# Side-chain swaps in a minibinder against a sigma-70 factor

The surface this binder covered was largely helical, with a hydrophobic patch near the target's C-terminus, several lysines and an arginine around it, and a separate stretch rich in tyrosines. The target was an RNA polymerase sigma-70 factor from Bacteroidota, and the binder had 63 residues and three helices. All structures and binding outcomes here were computed, and none came from an experiment.

Target sequence: MKSIMMIDEKELLNRLQNGDQLAFSHVFTTYYSGMCLFAEKYVGTEYAEDITENVFLKLLEAAIPFNDSTHLKAYLYRSVKHSCLDWLKSKTREYTRHSAYIEAYNEPQLSYLTRIMETETIRILYNALESLPDQTAQVMKMTYLDGLSNQKTADELGVSINTVKTHKQRGLGKLRQILPKEHFGILLVFLFS

Starting binder: MTYEEAPAFARELVELYRKGIFKSYAEVIAYAYFYLKDMENEEVYYSVFMNIVGLFDEDDDNQ

Co-folded model of the target and the binder:
Amino acid sequence: MKSIMMIDEKELLNRLQNGDQLAFSHVFTTYYSGMCLFAEKYVGTEYAEDITENVFLKLLEAAIPFNDSTHLKAYLYRSVKHSCLDWLKSKTREYTRHSAYIEAYNEPQLSYLTRIMETETIRILYNALESLPDQTAQVMKMTYLDGLSNQKTADELGVSINTVKTHKQRGLGKLRQILPKEHFGILLVFLFS
Amino acid sequence: MTYEEAPAFARELVELYRKGIFKSYAEVIAYAYFYLKDMENEEVYYSVFMNIVGLFDEDDDNQ
């Protein structure tokens, strides 16, 4: 499967390390839009392009010996995130408080948790849901898994919106009893992803 | 953090979401998870999350 991929990845990265303009252009066009979308999450559309362009300029200057494209992507992601945090720290005192929360947040850790728990989390969640009373399980499936609003769920079940909320709280209360502390937090990340 | 402080902490995090600092519910939950992962008091740990989720539930009623 992997053998039908692009022309020599190692040659591309070696040429990038040596400042080859064609290698840089290829890397830029491959990753630039995705990195801009990532930066927009932190600094908005207005500043995302400038921050991202500066990261690519630093990439060209750094002459980094990347092992593979995964190493390159991780470098770009981390560099853009770090530059976004620096930009936020340079804003008014009001935004300095908010940038501290962003610094504690780590996108690679969230992605890692999602990846390692994806199959097991789904299995654990469905098993736990089957231990709930039938209507509680149904409400939780309709809202958290199927994405229906509380009002739409209430309408379909013929109950009040407060009844839906009560079932959701009871269901979450049961899940906290079934799951170790660490797993409960990870499942919540998954449910709200 | 004490048990009495957990609801206020949860409200602060959700307020940051409402202000656009956190861009998704998942970001709020992930931040809380890593902030609290070494918390020994499980009641505080669970209280923070239950308060966050309850506040999200209120926001979803506006859809």

Each mutant was made from, and compared with, the best design up to that point, called the parent sequence.

## E27N+F34L+M50Q

E27N+F34L+M50Q left predicted affinity about level. On helix 2, Asn27 packed against target Tyr105 where Glu27 had sat near the like-charged Glu107, but Leu34 lost the phenylalanine's contacts with target Gln109 and Leu113. On helix 3, Gln50 traded packing on target Leu172 for a hydrogen bond to Arg176. Gains and losses may have cancelled.

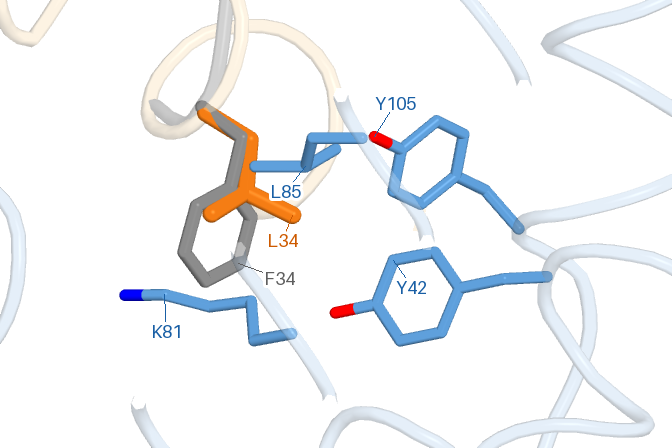
F34L near target Tyr42, Lys81, Leu85 and Tyr105, with the old binder laid onto the new pose; in close-ups, old side chains are gray, new ones orange and target residues blue. These views use one predicted model apiece and draw its polar contacts as dashes; the text follows the consensus of the predictions, so the two can differ.

## E27T

E27T made no real difference to the score. Threonine removed the negative charge near target Glu107 and only grazed Tyr105 and Leu110, suggesting that the repulsion had cost little.

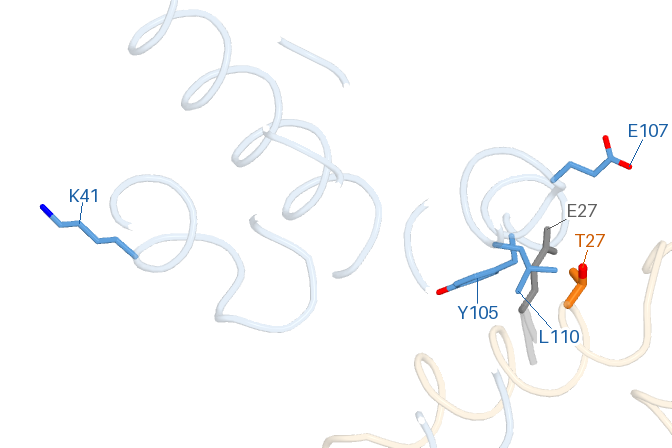
E27T with target Lys41, Tyr105, Glu107 and Leu110.

## A26R+F49Y+D57P

Predicted affinity decreased sharply with A26R+F49Y+D57P, and no reliable pose emerged. Binder Ala26 had skimmed target Val189, Phe192 and Ser193, Phe49 had rested on Leu188, and Asp57 had bonded to Asn150 and Lys168. A bulky charge, an added hydroxyl or a proline in helix 3 could each have been responsible.

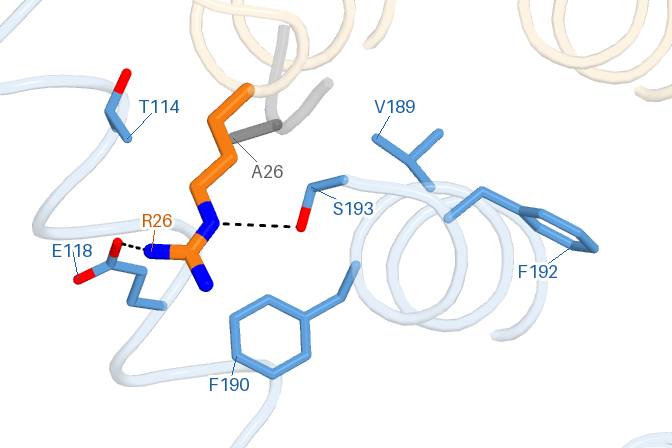
A26R with target Val189, Phe190, Phe192 and Ser193.

## E12Q

With E12Q, predicted affinity held steady. This helix 1 position moved its hydrogen bond from target Tyr101 to His98, and its charge seemed dispensable.

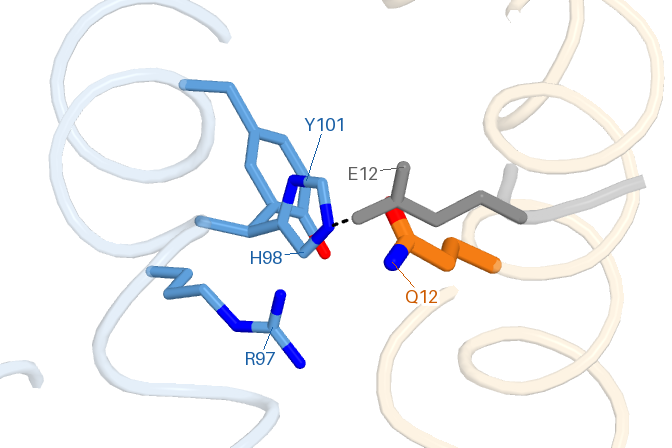
E12Q with target Arg97, His98 and Tyr101.

## Y46F+D57R

Y46F+D57R was far inferior by the score and could not be placed with confidence. Binder Tyr46 had packed against target Arg176, Lys181 and Phe184. Phenylalanine kept that ring, whereas Arg57 put a positive charge where Asp57 had paired with target Lys168. Repulsion was a plausible cause, though neither swap was tested alone.

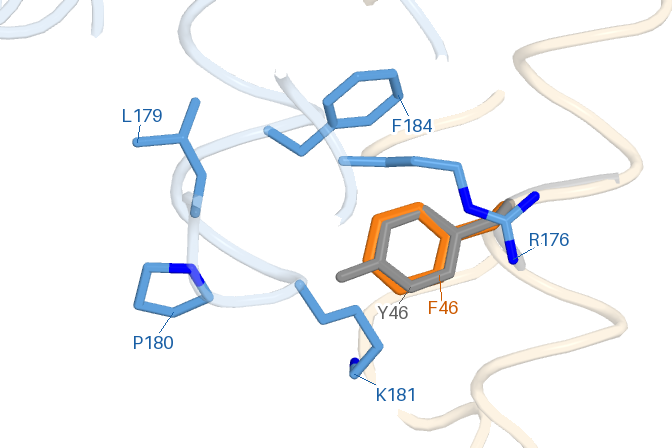
Y46F laid onto the earlier pose, with target Arg176, Lys181 and Phe184.

## A26G+E42H+F56P

A26G+E42H+F56P was expected to reduce affinity greatly, and its pose was uncertain. Binder Glu42 had leaned on target Lys181, and Phe56 on Phe192. Besides removing that aromatic contact, the mutant put glycine in helix 2 and proline in helix 3, either of which might have destabilized the fold.

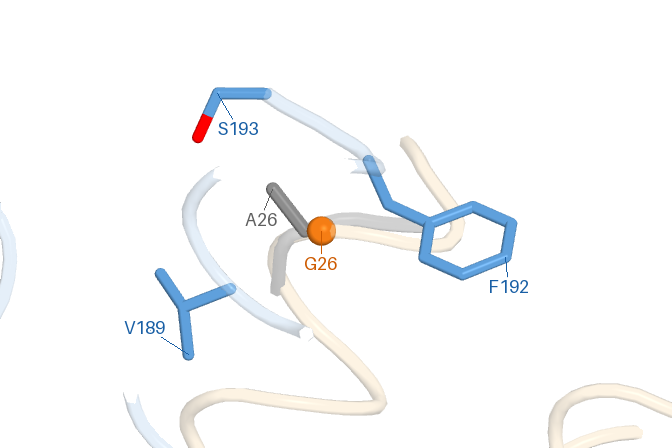
A26G laid onto the earlier pose, with target Val189, Phe192 and Ser193.

## V53Y

Predicted affinity decreased with V53Y, which yielded no dependable pose. The binder's valine had nestled against target Leu172 and Phe192, where a large ring with a polar tip probably did not fit.

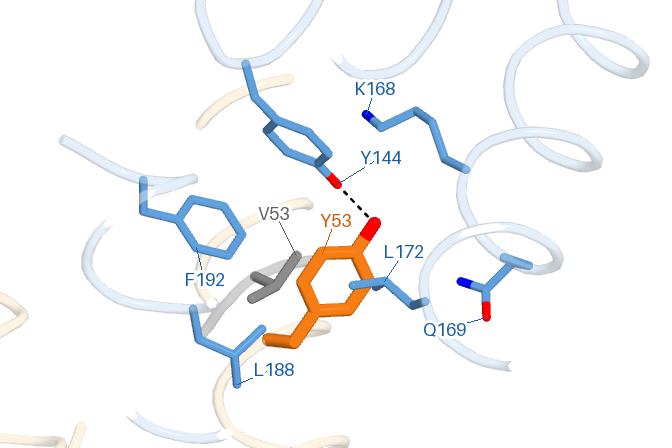
V53Y with target Lys168, Leu172, Leu188 and Phe192.

## Y31F

Y31F was expected to enhance affinity. On helix 2, the tyrosine had packed against target Tyr101 and Ala104, while the phenylalanine met Tyr101 and Tyr105. Binder Tyr35 also gained contact with Tyr101. Dropping the hydroxyl perhaps let the ring settle better among the target's aromatics. This mutant became the parent sequence.

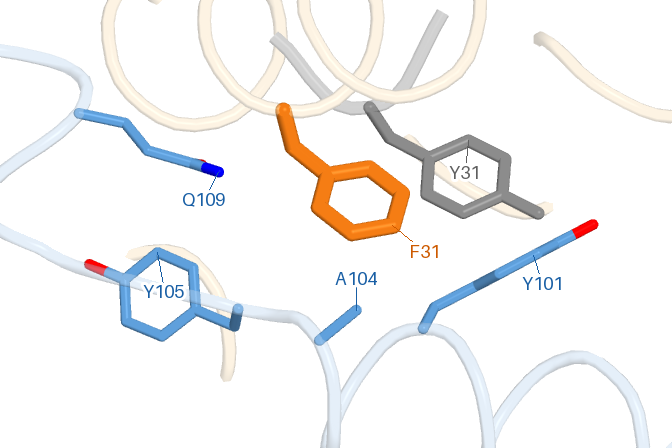
Y31F with target Tyr101, Ala104, Tyr105 and Gln109.

## L13M+E43M

L13M+E43M was inferior by the score. Binder Met13 packed on target Tyr101, which the leucine had only brushed, but Met43 lost the glutamate's salt bridge to target Arg176. The missing charge pair may have outweighed the added packing.

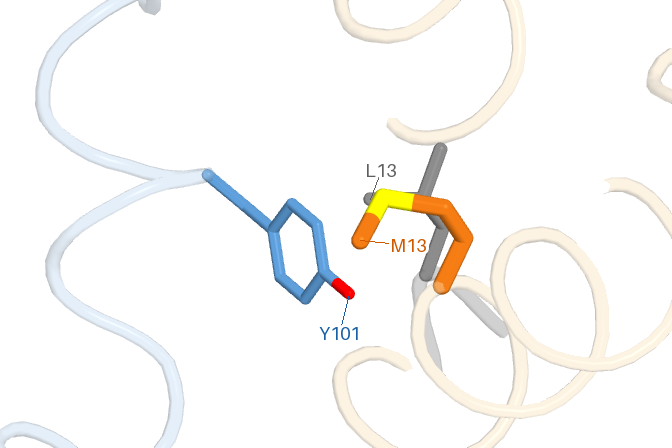
L13M with target Tyr101.

## Y33F+F49L

Predicted affinity increased with Y33F+F49L. Binder Phe33 kept the tyrosine's contacts with target Glu182, Gly185 and Ile186 and added Tyr112, while the smaller Leu49 stayed on Leu188. Nearby, binder Tyr45 gained a hydrogen bond to the backbone of target Gly185 and Met50 reached Phe184, although Val53 left Leu172. Trimmer side chains may have seated the helices better, but neither swap could be credited alone. Both entered the parent sequence.

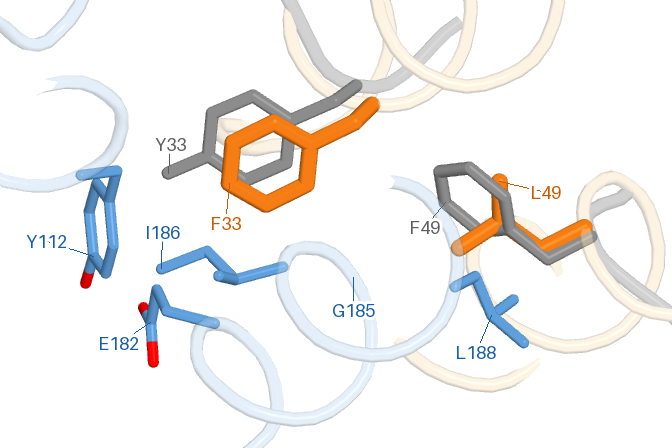
Y33F+F49L with target Tyr112, Glu182, Gly185, Ile186 and Leu188, the old binder laid onto the new pose.

## D57E

D57E scored about the same as the parent sequence. The longer acid kept the hydrogen bond to target Asn150 and the salt bridge to Lys168, and also bonded to Tyr144. The pose shifted, however, separating binder Phe34 from target Lys81 and binder Tyr35 from target Tyr101. The swap was not kept.

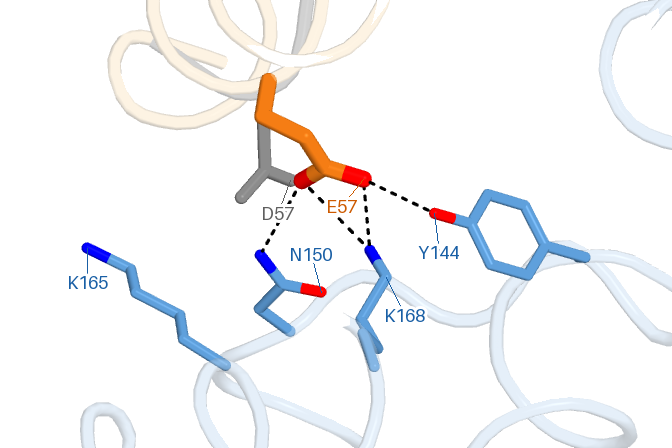
D57E with target Tyr144, Asn150, Lys165 and Lys168.

## L13P+D57A

L13P+D57A was expected to reduce affinity. Binder Ala57 gave up the bonds to target Asn150 and Lys168, and the pose moved. Neither leucine nor proline at binder position 13 held a lasting contact, but proline could have distorted helix 1, so the cause remained ambiguous.

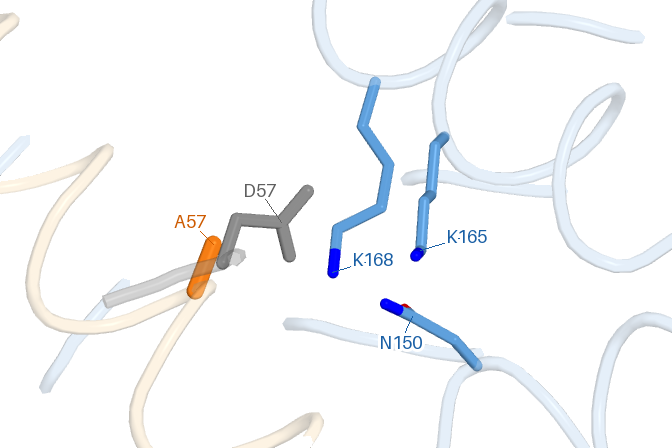
D57A with target Asn150, Lys165 and Lys168.

## F31Y+F34A+Y46I

For F31Y+F34A+Y46I, predicted affinity decreased steeply, leaving no credible pose. The mutant restored the hydroxyl at binder position 31, only lightly engaged in the parent sequence, and removed two rings. Binder Phe34 had touched target Lys81, Leu85, Tyr105, Gln109 and Leu113, and Tyr46 had covered Arg176, Lys181 and Phe184. Losing both rings was possibly too much.

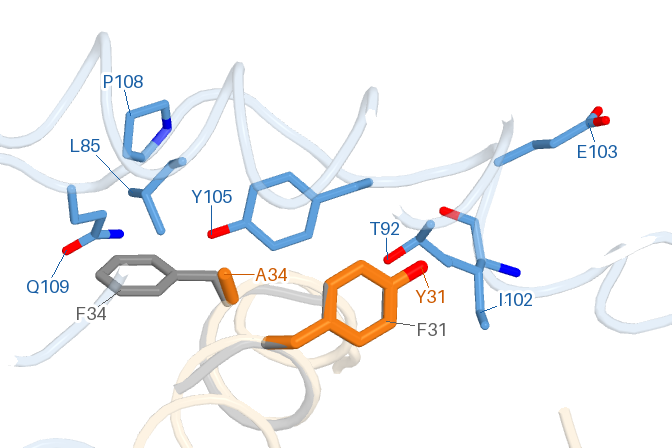
F34A and F31Y laid onto the earlier pose, with target Leu85, Thr92, Ile102, Tyr105 and Gln109.

## E12V+F34W

E12V+F34W was expected to leave affinity roughly unchanged, despite a shifted pose. Binder Val12 packed on target Lys91, Thr92 and Tyr95, where glutamate had just grazed His98. Trp34 retained only target Gln109. New helix 1 contacts with target Lys41, Tyr42 and Trp87 may have compensated.

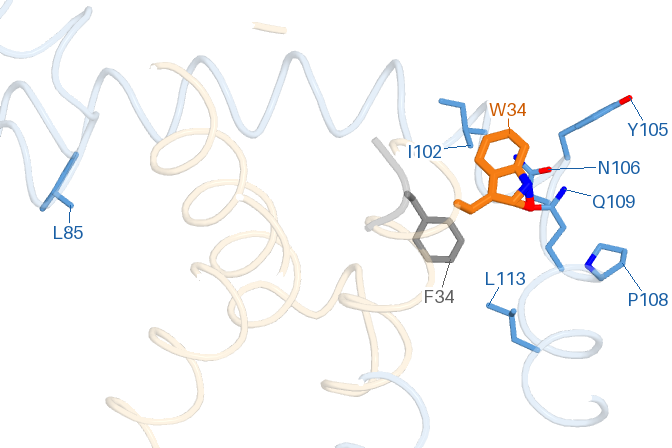
F34W with target Leu85, Tyr105, Gln109 and Leu113.

## F9M+Y45Q

F9M+Y45Q came out inferior by the score. Binder Met9 lost the phenylalanine's packing on target Tyr101. On helix 3, Tyr45 had lain against target Lys181 and hydrogen-bonded to the backbones of Lys181 and Gly185, whereas Gln45 hardly reached Lys181. The pose shifted, and binder Met39 lost its backbone bond to that lysine too.

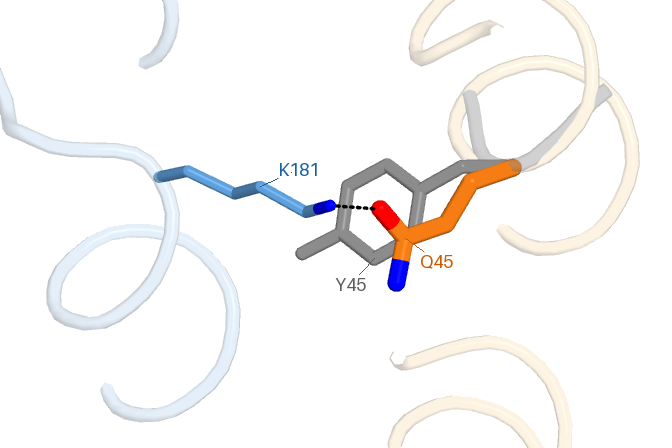
Y45Q with target Lys181, the old binder laid onto the new pose.

## Y45Q

Y45Q alone was expected to reduce affinity substantially. Again the pose moved, and the hydrogen bonds from binder positions 45 and 39 disappeared. Glutamine can form such bonds, but apparently lacked tyrosine's reach and flat packing surface. The contacts did not explain why the loss was milder alongside F9M.

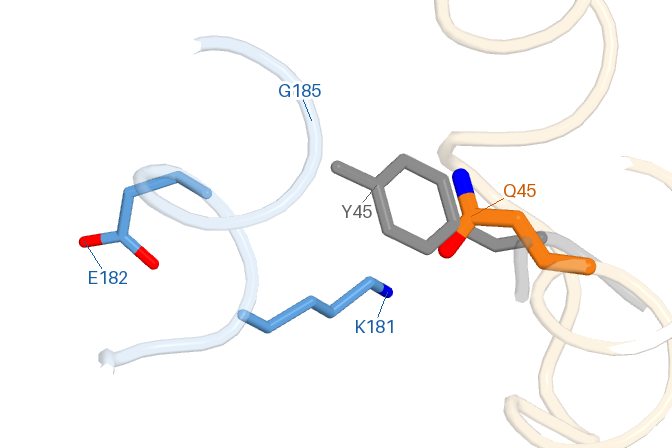
Y45Q with target Lys181, Glu182 and Gly185.

## Y25R+F34Q+D57E

Y25R+F34Q+D57E was superior by the score and became the parent sequence. Binder Arg25 packed on target Phe192 as the tyrosine had, and Glu57 preserved the bonds to Asn150 and Lys168. Gln34 surrendered the phenylalanine's packing, while binder Glu12 regained its hydrogen bond to target Tyr101. D57E alone had been neutral, hinting at the other swaps or the combination, but the contacts offered no clear explanation.

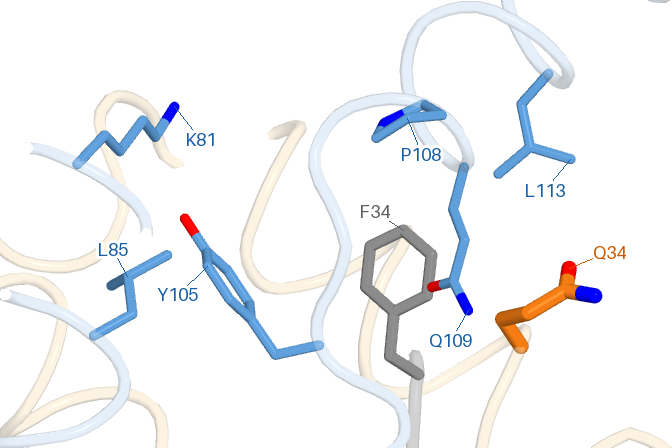
F34Q with target Lys81, Leu85, Tyr105, Gln109 and Leu113.

## The final design and what the target favored

The best design carried Y25R+Y31F+Y33F+F34Q+F49L+D57E. It was far superior to the starting binder by the score, with a confidently modelled interface.

Final binder: MTYEEAPAFARELVELYRKGIFKSRAEVIAFAFQYLKDMENEEVYYSVLMNIVGLFEEDDDNQ

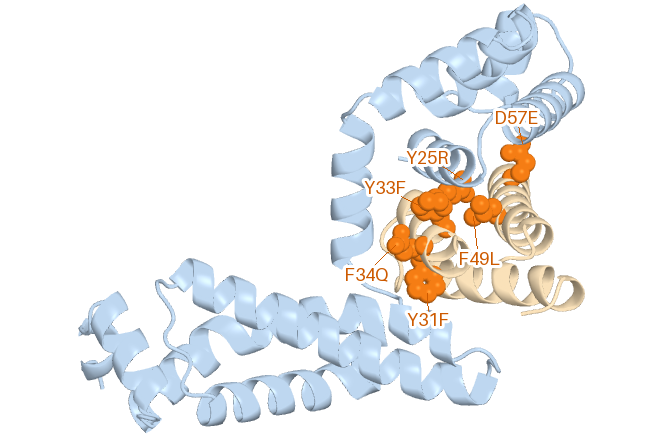
The final complex, with the target pale blue, the binder pale orange and side chains that differ from the start as orange spheres.

The predictions favored nonpolar cover for target Leu188, Val189 and Phe192, supplied by binder Ile29, Leu49, Val53 and Phe56. They also favored phenylalanine at binder position 31, against target Tyr101 and Tyr105, and at position 33, against Gly185 and Ile186, though the latter was tested only together with Leu49.

The clearest requirement was binder Tyr45, whose ring and hydroxyl engaged target Lys181 and the nearby backbone, with Tyr46 packing alongside. Designs that scored well also kept acids facing the target's positive charges: Glu43 at Arg176, and aspartate or glutamate at position 57 at Lys168. Binder positions 12, 27 and 34 accepted varied side chains.

The predictions argued against tyrosine at binder position 53 and glutamine at 45. On the weaker evidence of combined swaps, they also discouraged losing those acids, replacing Ala26 or Tyr46, and putting proline into the helices.